The target is a Cyanovirin-N domain-containing protein from Ceratocystis.

Target sequence: MRFNSFAFWFSSSIPPALGVLGRPVIDRGDMAIVASYYPCHHYYLDSDSDGILWSTCPDIDEKEAFSSLDLNRCLINKGGKLEYIDGGGDAMQTCSDCSLAEAEGYYPRIKCQCRTGDDDDTKKTTLDLMEQLYNSNGHLACYWAIGDRQRERR

Starting minibinder sequence: NNMSIEEYINVLIGKIVQRLFMFAMKGQISEEQYEEMKKILKELRKKFEGDQEILVIILEGILELAQEGNVEGLKKLFDFLKEMLSQ

Here is the predicted structure of the unmutated complex.
Amino acid sequence: MRFNSFAFWFSSSIPPALGVLGRPVIDRGDMAIVASYYPCHHYYLDSDSDGILWSTCPDIDEKEAFSSLDLNRCLINKGGKLEYIDGGGDAMQTCSDCSLAEAEGYYPRIKCQCRTGDDDDTKKTTLDLMEQLYNSNGHLACYWAIGDRQRERR
Amino acid sequence: NNMSIEEYINVLIGKIVQRLFMFAMKGQISEEQYEEMKKILKELRKKFEGDQEILVIILEGILELAQEGNVEGLKKLFDFLKEMLSQ
């Protein structure tokens, strides 16, 4: 086994040696600590939604804001695989049964059943939302799609 | 649509912080470095609130290095920015 293999880091459990090796230690404390590591937190995806992702995003004054983003504005289904696309690709027209993988509000990974073609064949696909999601002053955003800011969740 | 300079700064900072967070998750920077870099971004925003065009130039340079994955260039740039802010 190679020393410092990144594959070990992707395991379903966080090994005790991560902090010892100088790698970041993910503190799962209160919302203020989460904002320190990832600007938005406590992600929620209603299984009945058309791909509306909700999150709590601190604004420039560090006040928490509720924000929603239509993932159709930044995701596409390419042959059964979820991918990012600037300008959006309406992935939710051909993907269903979507949920947040690992069920943690600090690490947004989406999984869906997506059609592979014109027939009813689907396959399970996952996408790490962390790569393109960011916080624009209390607005959950991707690329140039700036989500809505709301005082209350719907 | 027409994005204000303030909105554009929010986008730039948001994209930068997201990239820095990913570097920290991959162990390319320490947790302490990540927190320090975020602190420097907040100080830059305050220092240049009257000179937002200059702030945009600085933030675009930071984002370019972050998007290239140039972690060592980012560390050097943040060291320079820290020294500049102490003046």
């Amino acid at each position: 086994m190679r020393f410092n293999s990144f594959a070990f880091w992707f395991s379903s459990s966080i090994p005790p040696a991560l902090g010892v090796l100088g790698r970041p230690v993910i503190d799962r404390g209160d919302m203020a600590i989460v904002a320190s590591y990832y600007p938005c937190h406590h992600y929620y995806l209603d299984s009945d939604s058309d791909g509306i992702l909700w999150s709590t995003c601190p604004d420039i004054d560090e006040k928490e804001a509720f924000s929603s983003l239509d993932l159709n504005r930044c995701l596409i289904n390419k042959g059964g695989k979820l991918e990012y696309i600037d300008g959006g690709g309406d992935a939710m027209q051909t993907c269903s049964d979507c949920s947040l993988a690992e069920a943690e509000g600090y690490y947004p990974r989406i999984k869906c059943q997506c059609r592979t073609g014109d027939d009813d064949d689907t396959k399970k696909t996952t996408l790490d939302l962390m790569e393109q999601l960011y916080n624009s002053n209390g607005h959950l955003a991707c690329y140039w799609a700036i989500g809505d800011r709301q005082r209350e969740r719907r | 649509n027409n994005m204000s300079i303030e909105e554009y700064i929010n986008v730039l900072i948001g994209k930068i912080v997201q990239r820095l967070f990913m570097f920290a998750m991959k162990g390319q920077i320490s947790e302490e470095q990540y927190e320090e870099m975020k602190k420097i971004l907040k100080e830059l925003r305050k220092k240049f609130e009257g000179d937002q065009e200059i702030l945009v130039i600085i933030l675009e340079g930071i984002l370019e290095l972050a998007q290239e994955g140039n972690v060592e260039g980012l560390k050097k740039l943040f060291d320079f920015l820290k020294e500049m802010l102490s003046q």

Every structure and binding effect described here came from computation, not from measurement.

## Trial 1

N10R/A24L was predicted to destabilize the complex. On the binder's first helix, Asn10 had rested against the target's Asn137, while Ala24 had made no lasting contact. The variant could not be placed with confidence. Arginine may have been too long to sit beside Asn137, although the leucine could also have been responsible.

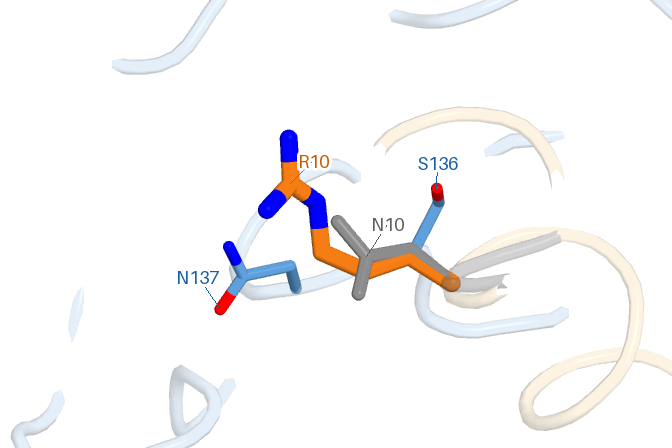
N10R is overlaid on the parent pose near target Ser136 and Asn137, with the old side chain gray, the new one orange and target residues blue. These views use one predicted model apiece and draw its polar contacts as dashes; only those that persist from model to model count as bonds in the text.

## Trial 2

K15P/Y34I was computed to be strongly unfavorable. The binder's Lys15 had lain along target Tyr134, and its Tyr34, on the second helix, had only grazed target Tyr37. No reliable binding mode emerged. Proline lacks a backbone amide hydrogen and tends to kink helices, making it the likelier culprit.

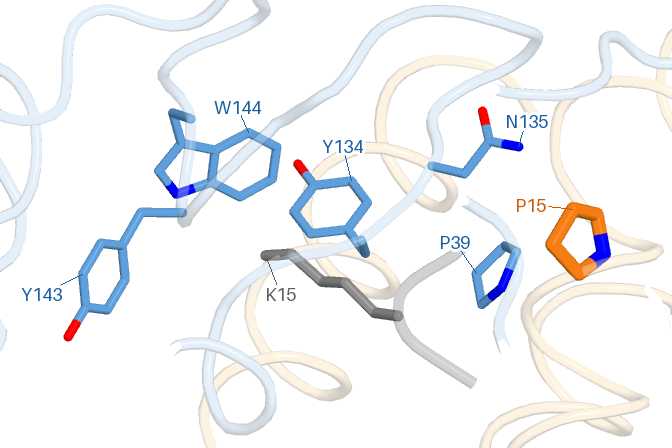
K15P is overlaid on the parent pose beside target Tyr134, Tyr143 and Trp144.

## Trial 3

With Q18T/K38E, the design was much less likely to bind, by the model. Gln18, on the binder's first helix, had hydrogen-bonded to the backbone of target Met130 and leaned on Tyr134. The binder's Lys38, on the second helix, had touched target Ser36. The variant's placement was uncertain. Threonine was probably too short to reach that backbone, but the charge reversal at 38 may also have mattered.

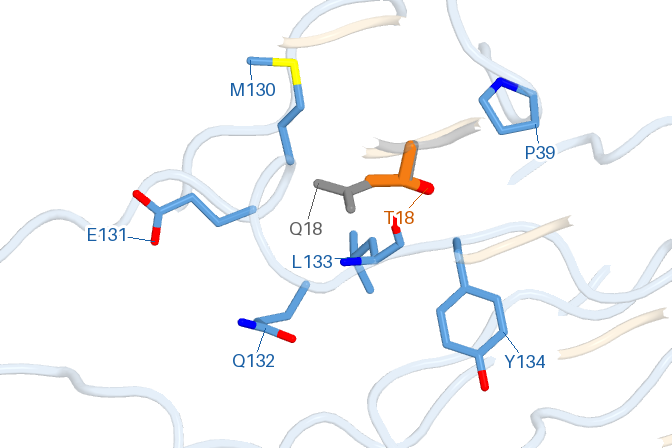
Q18T is superposed on the parent pose near target Met130, Leu133 and Tyr134.

## Trial 4

E7D/N10Q was predicted to destabilize the complex severely, leaving no trustworthy pose. The binder's Glu7 had brushed target Ser136, and its Asn10 had met Asn137 next door. Each substitution kept the functional group and altered the length by just one methylene. Such light contacts did not explain so large a loss.

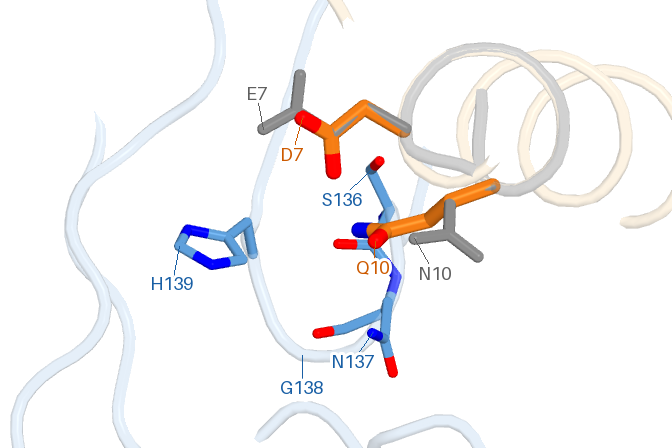
E7D/N10Q is overlaid on the parent pose beside target Ser136 and Asn137.

## Trial 5

E7R/E35N was computed to be unfavorable. Both binder glutamates had been peripheral, Glu7 skimming target Ser136 and Glu35, on the second helix, skimming target Ser36. The pair removed two negative charges and added a positive one, and the variant did not dock convincingly. The old contacts offered no clear cause.

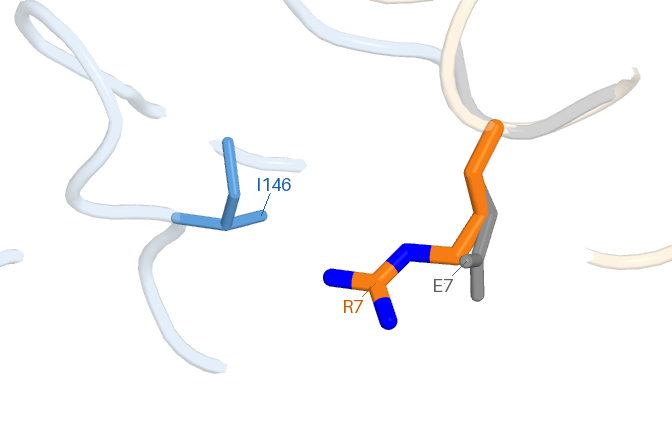
E7R is superposed on the parent pose near target Ile146.

## Trial 6

By the model, Q18Y/K42D made the design far less likely to bind, and no dependable pose was found. The binder's Lys42, on the second helix, had no persistent target contact to lose. Its Gln18 did, and a rigid phenol probably could not present a hydrogen bond to the target's Met130 backbone as the flexible amide had.

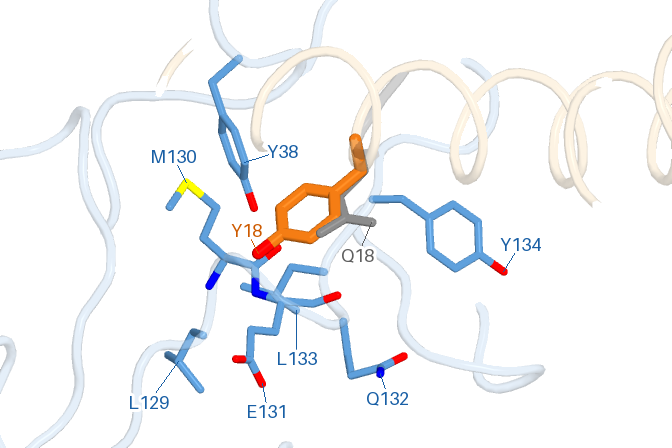
Q18Y is overlaid on the parent pose among target Tyr38, Met130 and Tyr134.

## Trial 7

Q18F/K38N was computed to be highly unfavorable, with the binder's position left unresolved. Phenylalanine at binder position 18 might have stacked with target Tyr134, but its ring could not donate the hydrogen bond to Met130. Asparagine also shortened the binder side chain that had reached target Ser36, so the two effects could not be separated.

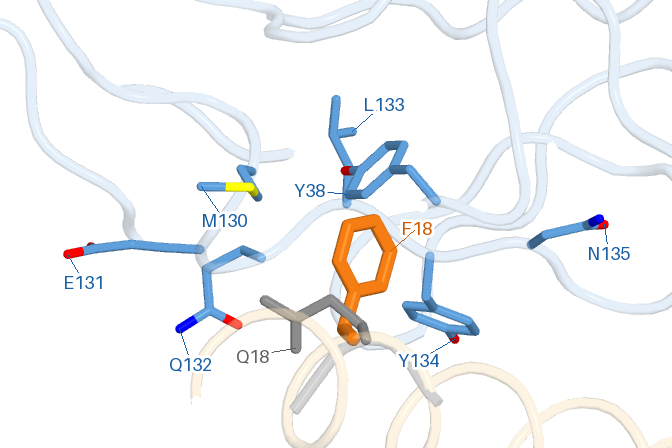
Q18F is superposed on the parent pose near target Met130, Leu133 and Tyr134.

## Trial 8

A large destabilization of the complex was predicted for N10Y/Q18D. The binder lost the small amide beside target Asn137 and the longer one beside Met130 and Tyr134, and no credible arrangement remained. Aspartate is short and, when ionized, cannot donate to a backbone carbonyl. Small, aromatic and acidic replacements had now all fared badly at 18, suggesting a need for glutamine's reach and hydrogen bonding, though each had come with a second substitution.

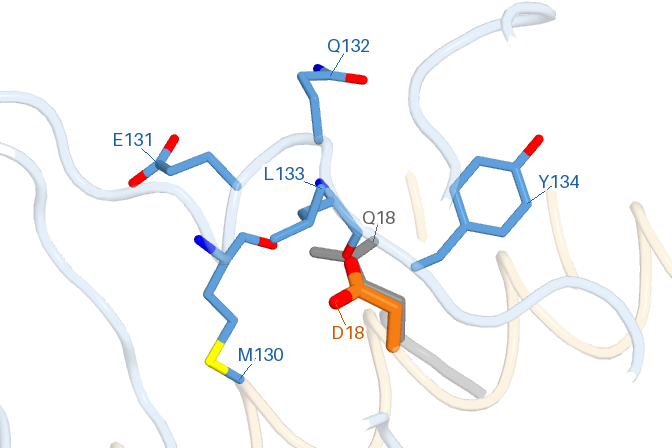
Q18D is shown with target Met130, Glu131 and Tyr134.

## Trial 9

Y8R/K15Y left the design less likely to bind, by the model, with an uncertain placement. On the binder's first helix, Tyr8 had lain against target Trp144 and Lys15 against Tyr134. Exchanging a ring for a cation at one site and the reverse at the other was plausible chemistry beside aromatic residues, but the original shapes may simply have fitted better.

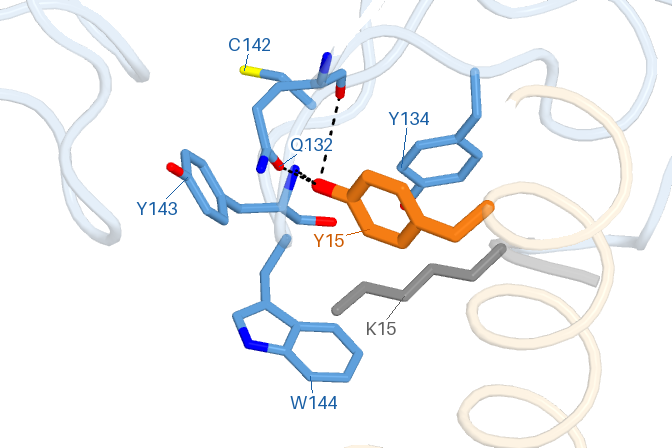
K15Y is shown beside target Tyr134, Tyr143 and Trp144.

## Trial 10

F21K/E35L was predicted to destabilize the complex greatly, and no firm pose resulted. Phe21, on the binder's first helix, had made a nonpolar contact with target Met130, whereas its Glu35 had scarcely reached Ser36. Putting a charge in place of the ring against methionine seemed the more probable cause.

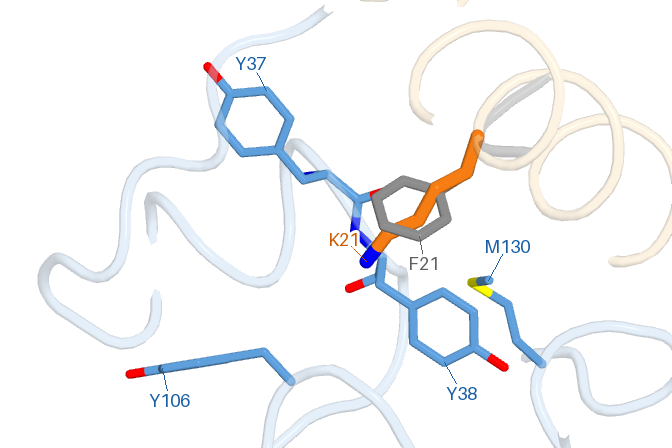
F21K is overlaid on the parent pose near target Tyr37, Tyr38 and Met130.

## Trial 11

A24E/K38L was predicted to stabilize the complex, and this variant became the parent sequence. Binder position 24 still made no lasting target contact. Where the binder's Lys38 had touched target Ser36, Leu38 now rested on target Tyr38. As the binder moved, its Glu35 gained a hydrogen bond to the same tyrosine and its Arg45 lost contact with target Ile60.

A nonpolar side chain would suit an aromatic neighbor, consistent with the poor showing of glutamate and asparagine at 38. Glu24 could nevertheless have contributed indirectly.

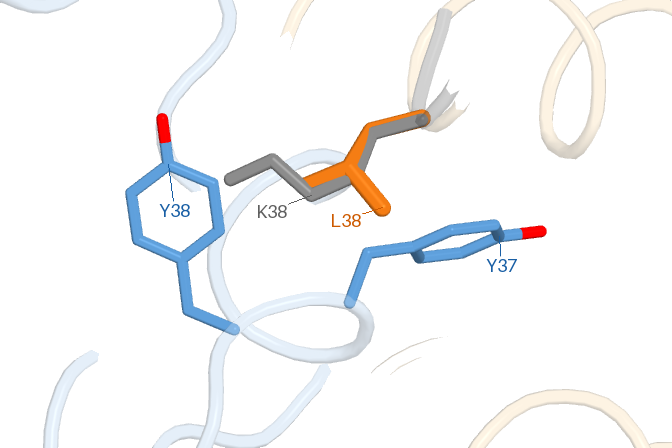
K38L is shown with target Tyr37 and Tyr38, the old binder overlaid on the new pose.

## Trial 12

Against the new parent sequence, K15D/K26M was computed to be very unfavorable. The binder's Lys15 had been lying against target Tyr134 and Tyr143 and hydrogen-bonding to the Tyr143 backbone. Its Lys26, later in the same helix, had formed a salt bridge with target Glu131. The variant found no reliable position, perhaps because aspartate lacked lysine's length and donor group, and methionine its charge.

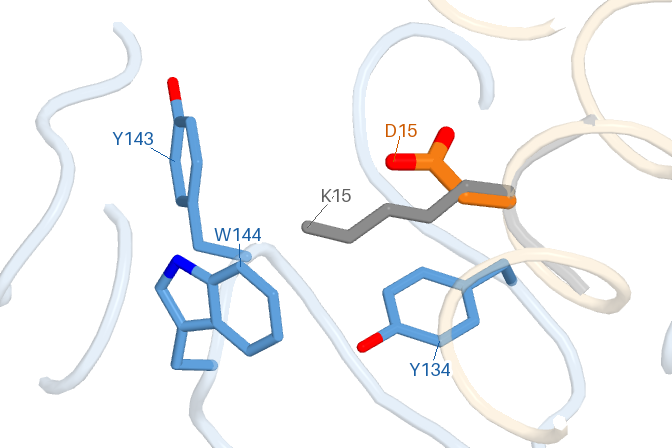
K15D is superposed on the parent pose beside target Tyr134, Tyr143 and Trp144.

## Trial 13

The L38I/L41M variant was less likely to bind than the parent sequence, by the model. On the binder's second helix, Leu38 had touched target Tyr38 and Leu41 target Tyr37. After the binder resettled, Ile38 met Tyr37 instead, and Met41 held no stable contact. The binder's Val17 also traded target Pro39 for Tyr38. Both replacements were hydrophobic, so side-chain shape appeared to matter against these tyrosines.

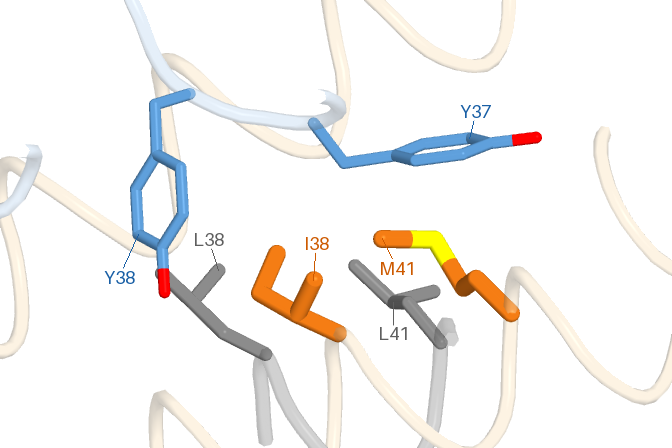
L38I/L41M is shown against target Tyr37 and Tyr38.

## Trial 14

M3V/N10I was computed to be unfavorable. Val3, in the binder's N-terminal loop, still touched target Trp144 as methionine had. Ile10, however, lay against target Ile33, Val34 and Ala35 rather than Asn137, in a different binding mode. The nonpolar side chain may have favored this nonpolar patch at the expense of the earlier arrangement.

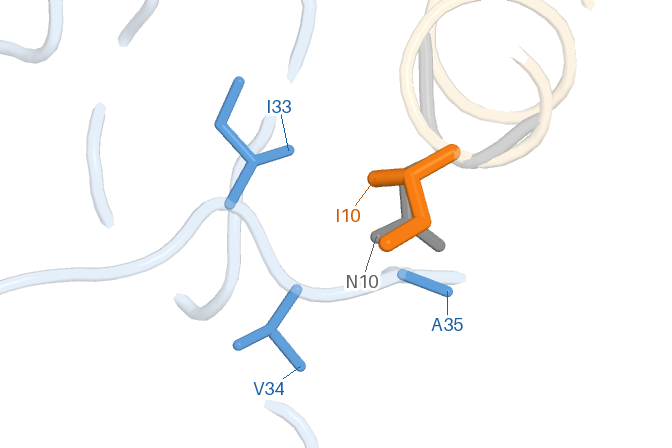
N10I is shown with target Ile33, Val34 and Ala35, the old binder overlaid on the new pose.

## Trial 15

E31Q/E35V made the design more likely to bind, by the model, and both substitutions were carried into the parent sequence. On the binder's second helix, Glu31 had lacked a regular partner, while Gln31 touched target Ile26. Val35 gave up the glutamate's hydrogen bond to target Tyr38 and settled against Ile26 and Asp30. With the accompanying movement, the binder's Leu38 and Lys39 reached target Val34, and its Lys42 hydrogen-bonded to the backbone of Ile33.

Removing two carboxylates may have eased the approach to this largely nonpolar surface and its Asp30. Asparagine and leucine at 35 had lost earlier, but with other partner substitutions and before Leu38 was present, so valine's own share remained uncertain.

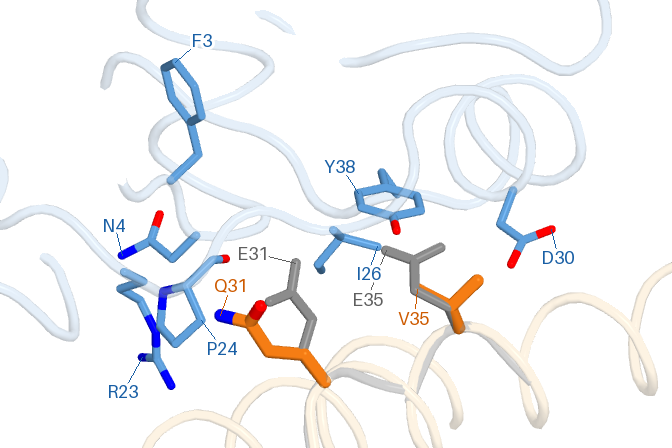
E31Q/E35V is shown near target Ile26, Asp30 and Tyr38, the old binder overlaid on the new pose.

## Trial 16

M22L/K76E was computed to be favorable and became the parent sequence. Leu22, on the binder's first helix, kept methionine's contacts with target Met130 and Glu131. Position 76, on the fourth helix, had no sustained target contact before or after. Elsewhere, the binder's Gln18 regained the hydrogen bond to the Met130 backbone seen in the starting design, and its Val35 picked up target Met31. The less flexible leucine may have seated the helix better, but an indirect effect of Glu76 could not be excluded.

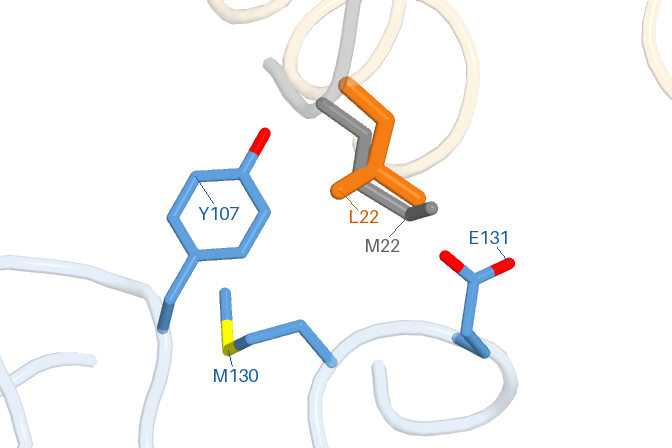
M22L is shown with target Tyr107, Met130 and Glu131.

## Trial 17

V11D/E24V was predicted to destabilize the complex sharply. Val11, on the binder's first helix, had nestled against target Tyr134 and Trp144. In a shifted pose, Asp11 kept Tyr134 and hydrogen-bonded to Ser136 but lost the tryptophan. The new bond probably did not repay the cost of placing a carboxylate at an aromatic surface. Binder position 24 again made no lasting contact, although valine there might have weakened the helix.

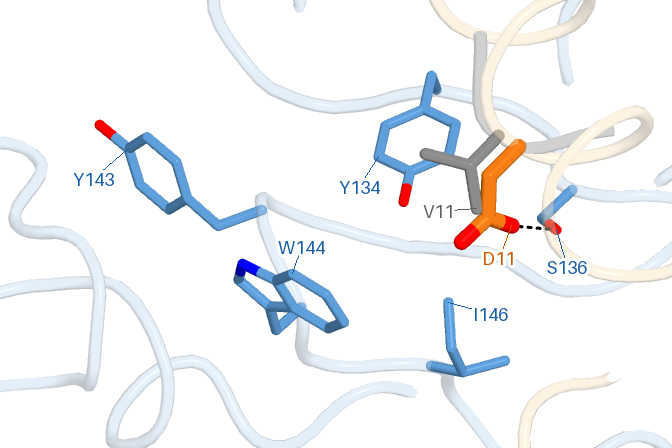
V11D is shown among target Tyr134, Ser136 and Trp144.

## What the predictions favor

The best design came from trial 16 and carried M22L/A24E/E31Q/E35V/K38L/K76E. It had a confidently modelled interface and was far more likely to bind than the starting design, by the model.

Final sequence: NNMSIEEYINVLIGKIVQRLFLFEMKGQISQEQYVEMLKILKELRKKFEGDQEILVIILEGILELAQEGNVEGLKELFDFLKEMLSQ

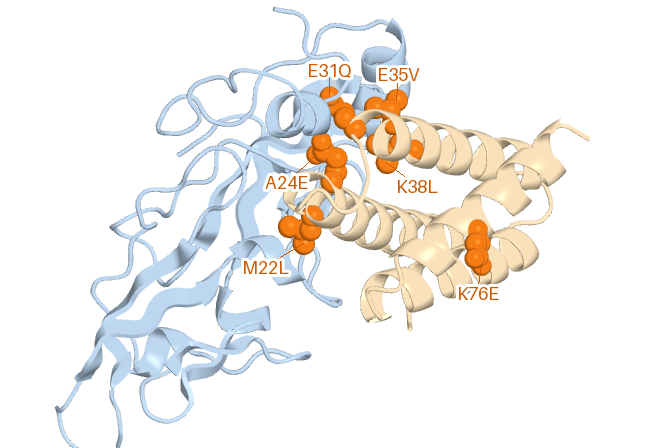
The final complex is shown with the target pale blue, the binder pale orange and the side chains that differ from the start as orange spheres.

Since substitutions always came in pairs, the preferences at single positions are inferences. At the target's aromatic patch of Tyr134, Tyr143 and Trp144, the predictions favored the binder's Met3, Tyr8 and Val11 for nonpolar contact, and Lys15 for its long chain and backbone hydrogen bond. A small amide at binder position 10 suited target Asn137. Around target Met130 and Glu131, they favored the binder's Gln18 as a hydrogen-bond partner for the backbone, with hydrophobic Phe21 and Leu22 alongside. The binder's Arg19, never varied, formed a salt bridge with Glu131.

Along the target's surface from Asp30 to Tyr38, the predictions favored neutral Gln31 and Val35 on the binder's second helix, and leucines at 38 and 41 against the tyrosines. The binder's Ile13 and Val17 also covered target Tyr37, and its Lys42 bonded to the Ile33 backbone.

The changes to avoid, by these predictions, were charges at binder positions 11 and 21, polar replacements at 38, proline or aspartate at 15, bulkier residues at 10, and any of the tested replacements for Gln18.